Designing a nanobody against a Hydrogenophaga tautomerase family protein

The target was a tautomerase family protein from Hydrogenophaga, possibly one domain of it, and the binder was a 116-residue nanobody.

Target sequence: MPIIKFHVPDHPADDQALAQMADRIHEVCVGALQAQPDAIQLLIVPSRVLCGQPVYIEVLYREQPHRNAPVMAQLMQVLAAQSQAVFGATPRIRCIAVDQRLLHALH

Starting nanobody: EVQLVESGGGLVQAGGSLGLSCSASGLTVSSAVMGWYRQAPGKQREFVARILRTGTTFYADTVKGRFTISRDNAKNTVYLQMNSLKPEDTAVYYCSSQELGRLPYWGQGTLVTVSS

Predicted starting complex, target first:
Amino acid sequence: MPIIKFHVPDHPADDQALAQMADRIHEVCVGALQAQPDAIQLLIVPSRVLCGQPVYIEVLYREQPHRNAPVMAQLMQVLAAQSQAVFGATPRIRCIAVDQRLLHALH
Amino acid sequence: EVQLVESGGGLVQAGGSLGLSCSASGLTVSSAVMGWYRQAPGKQREFVARILRTGTTFYADTVKGRFTISRDNAKNTVYLQMNSLKPEDTAVYYCSSQELGRLPYWGQGTLVTVSS
């Protein structure tokens, strides 16, 4: 972790723009969250919006003392800027901390 | 067809250095996330190093400060310079490429053996 899902309605974004977004987000995850590079996962999840903002970003991250409010705000600022640049929309963002002791995972 | 061909593996004494190369065809190395992984006998394949399309590099904690990933776009080749080698670095080293939205391609691997 982190795992970051962009729920996006049908929007024509080219692969170069998506690749640049992925690299920028990878950099902020390592730099700000101090994430292990191999633990970062980024997904585009196609959606049909029935109400609310069209782009929804969900961040699942492992709770750590250094991942405080300023650090998470830095991540959200990058995510919002990338959503605006690539999808033309201000996103709704939710960052959900996961307690490692309650997480069951296979690697 | 994408093809990744590793070279430069061999036998080296502890404390020594070795350079690996990965020649790519069928893709442009600057357009993919390129990386090195390794697998010791009886162990899972593990991340070693990664270079993003921007040129930003990342390393596993176990190799940080000793290994350097680099890219030569003109030769379409990725390198792994390994310094201060330890017996625990003994493994088959694999070059990988990750294009957007695709499963990764892997090379055949090159064996690195570090003797004490």

The site was mostly helical and mixed acidic residues (D15, D23, E27, D38) with nonpolar ones (L18, A19, V30, P37) and the polar H26 and Q36. The nanobody met it mainly through CDR2, with help from CDR3 and the framework. Numbering runs sequentially along each chain, without an antibody scheme.

All structures and binding effects here were computed, and none was measured. Each round made a swap in the template, meaning the best design so far.

Round 1. V33->Y: predicted binding held steady versus the template. In CDR1, V33 had only grazed the target's D23. Tyrosine hydrogen-bonded to D23 and the backbone of A22 and lay against H26, but the binder's R53 lost its backbone hydrogen bond to D23. The gains and the loss may have cancelled, and V33 stayed.

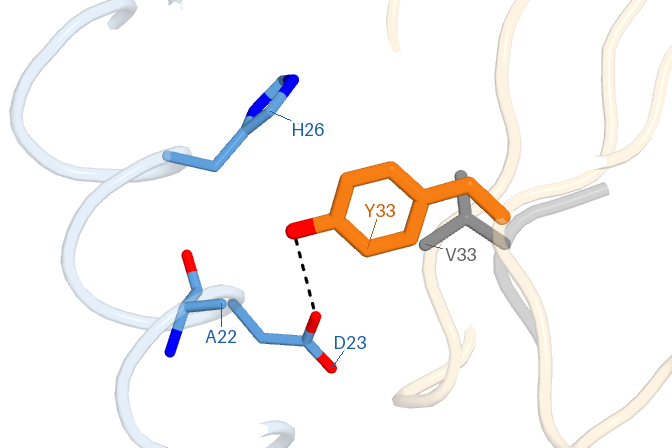
V33->Y near target A22, D23 and H26, with the old side chain gray, the new one orange and target residues blue. The close-ups each come from a single predicted structure, whose polar contacts are dashed; the text counts only contacts that most of the models share.

Round 2. In terms of predicted binding, L52->R made the binder far inferior to the template. This CDR2 leucine had rested against the target's D23, H26 and E27. Arginine might seem a natural partner for those acids, but the variant had no reliable pose. The spot probably needed a compact nonpolar side chain, so L52 stayed.

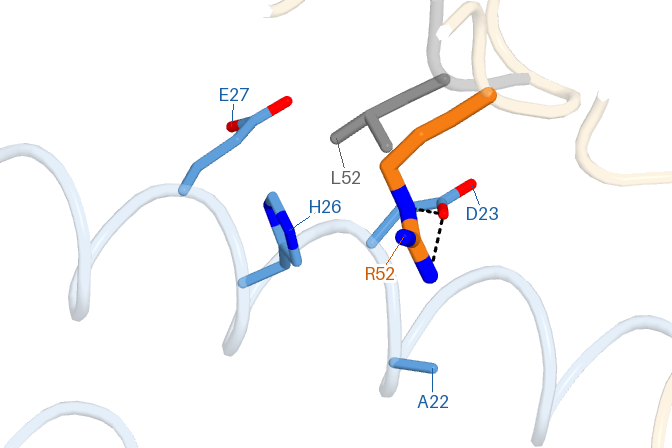
L52->R with target A22, D23, H26 and E27.

Round 3. Basically, R50->Q pushed predicted binding upward. In CDR2, R50 had formed a salt bridge with the target's D38 and hydrogen bonds to H26 and the P37 backbone. Glutamine kept only the H26 bond, so the contacts alone did not explain the gain. Perhaps a smaller, neutral side chain was easier to bury. Q50 went into the template.

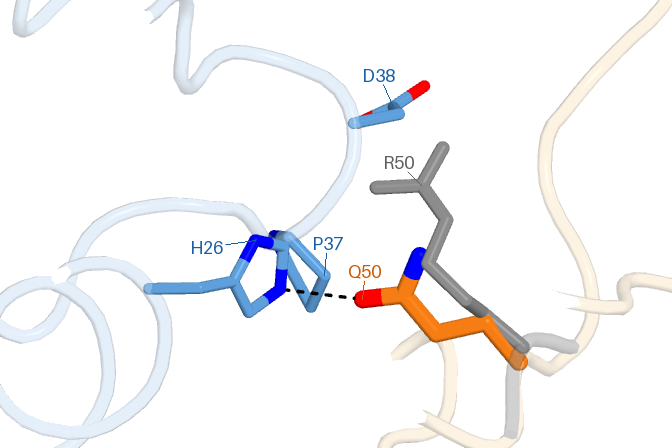
R50->Q with target H26, P37 and D38.

Round 4. The R53->V variant was predicted to bind the target much worse. R53, in CDR2, had leaned on the target's A19 and D23, holding D23 through both a salt bridge and a backbone hydrogen bond. With valine, no dependable pose emerged. A short, branched hydrocarbon presumably offered the carboxylate nothing, and the swap was dropped.

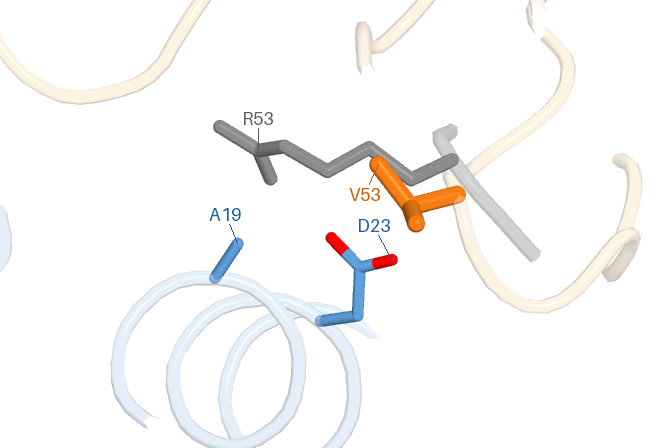
R53->V beside target A19 and D23.

Round 5. T54->N: computed binding improved over the template. At this CDR2 position, both residues touched the target's D23, made a backbone hydrogen bond to it and hydrogen-bonded to E27. Meanwhile, the binder's L52 lost contact with E27. The amide may have had better geometry, though the contacts gave no clear reason. N54 was carried forward.

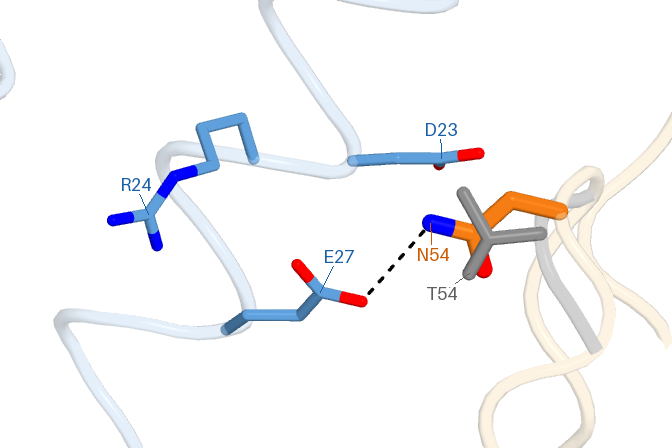
T54->N with target D23, R24 and E27.

Round 6. As far as modelled binding went, L100->G left the binder far inferior to the template. L100, in CDR3, had sat against the target's D15 and L18. Glycine removed that side chain and likely loosened the loop, and the complex could not be placed with confidence. Leucine was retained.

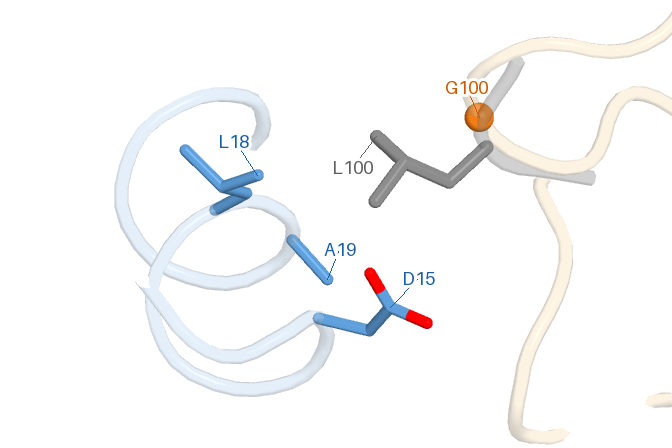
L100->G facing target D15, L18 and A19.

Round 7. Basically, N54->D pushed predicted binding sharply downward. The binder's N54 had hydrogen-bonded to both D23 and E27 on the target, whereas the aspartate variant found no convincing pose. Since the side chains are similar in shape, the likely problem was a negative charge next to two acids. N54 stayed.

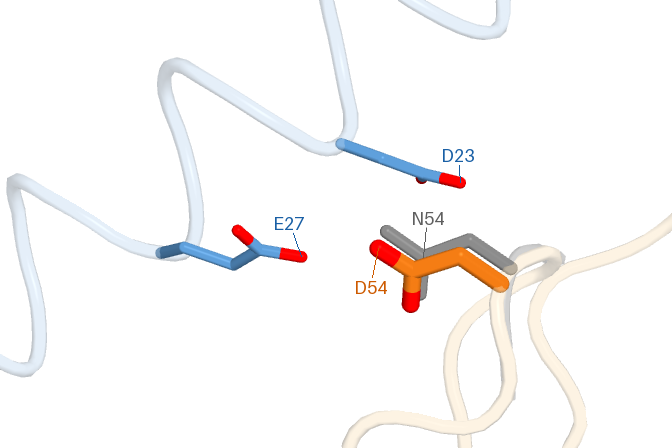
N54->D beside target D23 and E27.

Round 8. The F58->L variant bound the target much worse in the model. The CDR2 phenylalanine had spanned the target's H26, E27, V30 and P37, while leucine reached only V30 and P37. Being hydrophobic was apparently not enough without the breadth of a ring, and F58 remained.

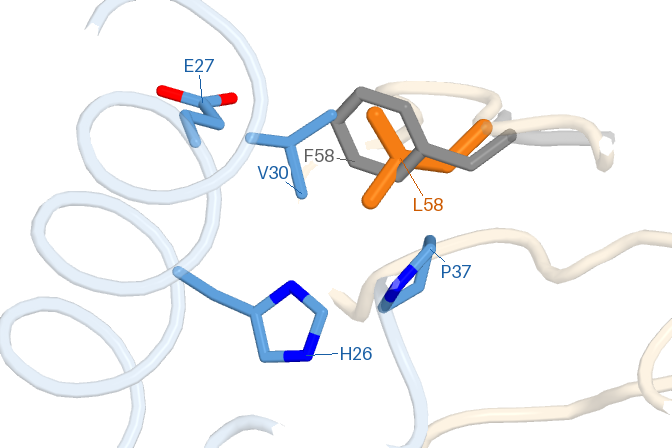
F58->L with target H26, E27, V30 and P37.

Round 9. L52->H: predicted binding deteriorated badly versus the template. Leucine had nestled against the target's D23 and H26. Histidine kept the H26 contact and hydrogen-bonded to D23, but the binder's R53 and N54 both lost their backbone bonds to D23, and N54 stopped packing against it. The new bond seemed to come at the expense of the loop's fit, so it was not kept.

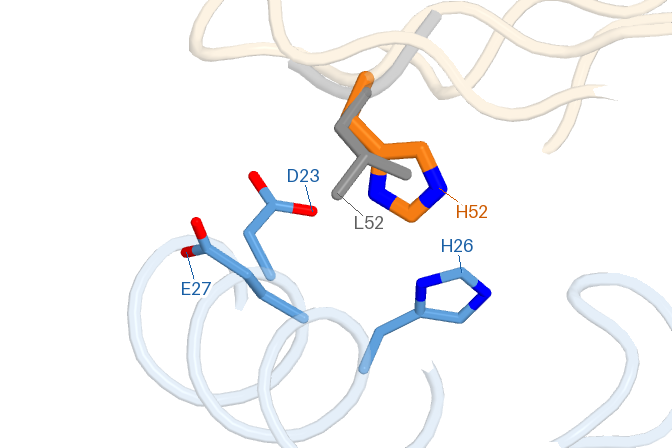
L52->H with target D23, H26 and E27.

Round 10. For binding the target, R53->H was predicted to make the binder superior to the template. Histidine preserved the packing against the target's A19 and D23 and the backbone bond to D23, while a hydrogen bond replaced the salt bridge. Read alongside the valine result, this suggested that D23 needed a polar partner but not necessarily a charged one. H53 joined the template.

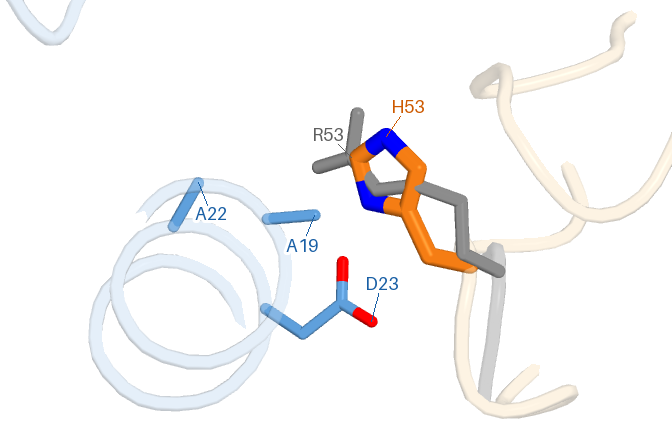
R53->H with target A19, A22 and D23.

Round 11. Basically, T56->V moved predicted binding nowhere. In CDR2, T56 had both touched and hydrogen-bonded to the target's E27. Valine, nearly the same shape, kept the touch and lost the bond, which implied that the hydroxyl contributed little. The template kept T56.

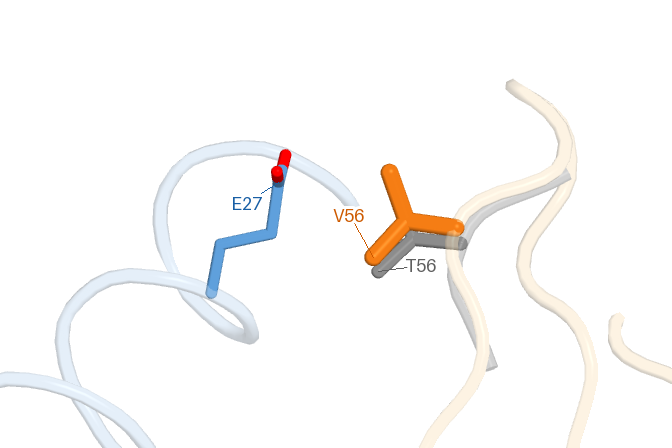
T56->V next to target E27.

Round 12. The N54->D variant, now made with H53 in place, was again predicted to bind much worse. This time there was a pose to inspect. Aspartate kept asparagine's packing and backbone bond with the target's D23 and gained a salt bridge to R24, but it lost the E27 hydrogen bond and put its charge close to both acids. Repulsion probably outweighed the new bridge, and N54 stayed.

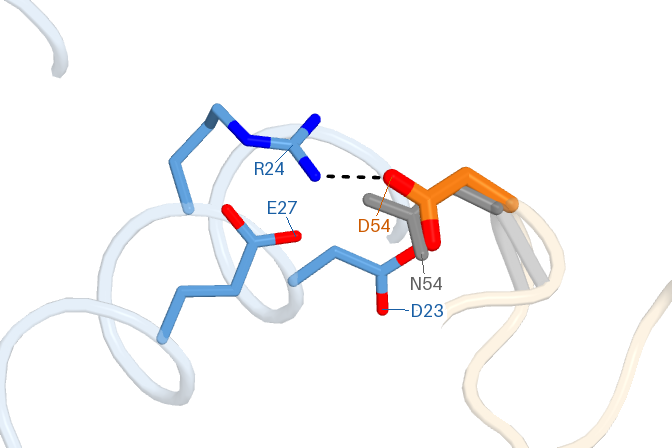
N54->D with target D23, R24 and E27.

Round 13. L52->K: modelled binding fell steeply versus the template. Where leucine had fitted against the target's D23 and H26, lysine gave no trustworthy pose. Together with arginine and histidine, it suggested that this position tolerated polar or charged groups poorly, despite the nearby acids. L52 was kept.

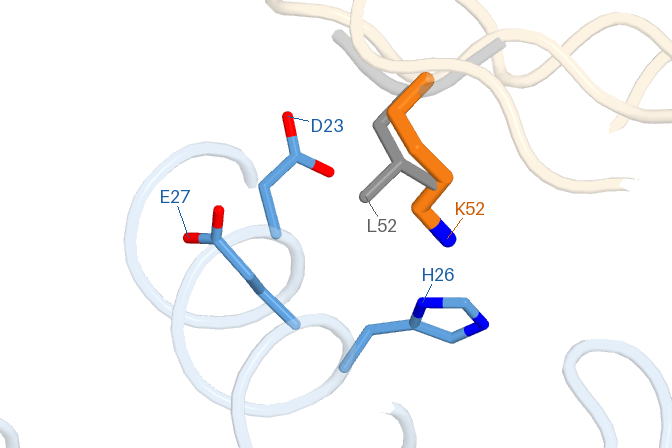
L52->K with target D23, H26 and E27.

Round 14. In terms of expected binding, L100->D made the binder far inferior to the template. Leucine had covered the target's D15, L18 and A19, and the aspartate variant had no well-defined pose. It would plausibly have set a carboxylate against nonpolar surface and near D15's like charge. The swap was discarded.

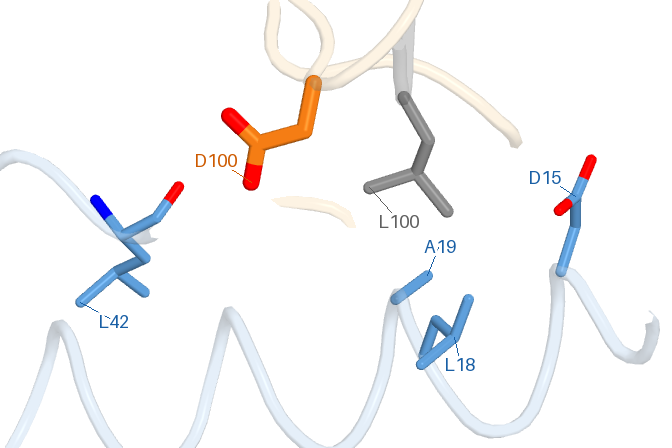
L100->D laid onto the template's pose, with target D15, L18, A19 and L42.

Round 15. Basically, F58->Y left predicted binding where it was. Tyrosine still covered the target's H26, V30 and P37, although both it and the binder's T56 ceased to pack against E27. Since leucine had fared so much worse, the aromatic ring seemed to matter more than the E27 contact itself. F58 stayed.

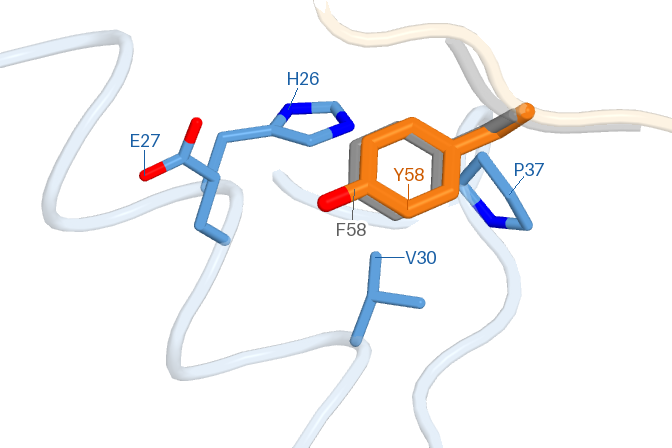
F58->Y with target H26, E27, V30 and P37.

Round 16. The N54->S variant was computed to bind the target about as well. Serine kept the backbone bond to the target's D23 and added another hydrogen bond to it, giving up the packing there and the bond to E27. A neutral donor could apparently serve with either acid as its partner. The template kept N54.

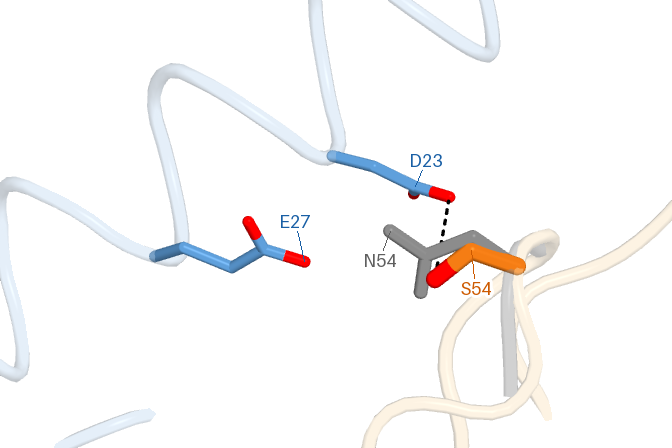
N54->S beside target D23 and E27.

Round 17. L100->Y: predicted binding dropped far below the template's. Tyrosine touched only the target's L18, losing leucine's contacts with D15 and A19. The larger, flat ring probably fitted this patch poorly, and L100 remained.

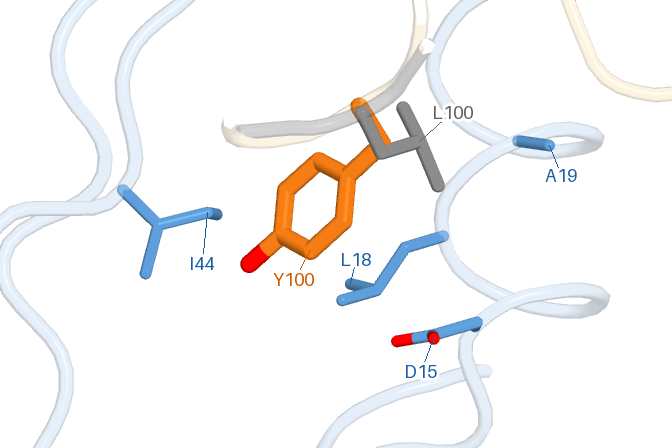
L100->Y with target D15, L18, A19 and I44.

The best design overall was the template from round 10, carrying R50->Q/R53->H/T54->N. It was predicted to bind far better than the starting nanobody, and its interface was modelled with confidence.

Final nanobody: EVQLVESGGGLVQAGGSLGLSCSASGLTVSSAVMGWYRQAPGKQREFVAQILHNGTTFYADTVKGRFTISRDNAKNTVYLQMNSLKPEDTAVYYCSSQELGRLPYWGQGTLVTVSS

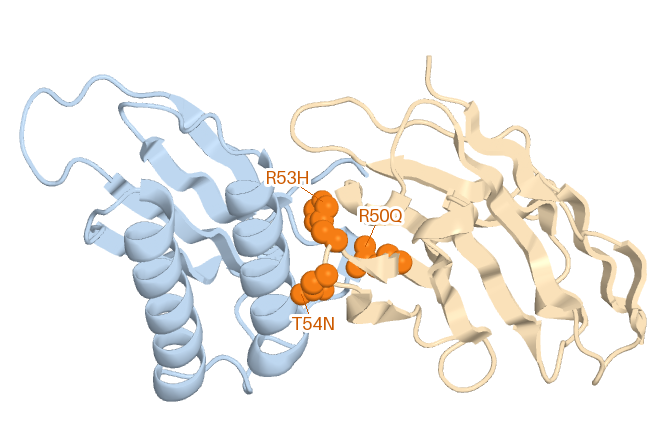
The whole final complex, with the target pale blue, the binder pale orange and the side chains that differ from the start as orange spheres.

The predictions favored a binder that met this acidic site with close packing and neutral hydrogen bonding. CDR2 carried most of the interface, with Q50 bonding to the target's H26, H53 to D23, and N54 to D23 and E27. Serine did about as well at binder position 54, and position 56 accepted threonine or valine. For packing, the models favored leucine at 52 against the target's D23 and H26, an aromatic ring at 58 over H26, V30 and P37, and leucine at 100 against D15, L18 and A19. Framework F47 also lay against the target's P37 and D38 but was never varied.

The things to avoid in the binder were arginine, lysine or histidine at 52, valine at 53, aspartate at 54, leucine at 58, and glycine, aspartate or tyrosine at 100. Opposite charge alone was a poor guide, since both interface arginines were replaced with a predicted gain.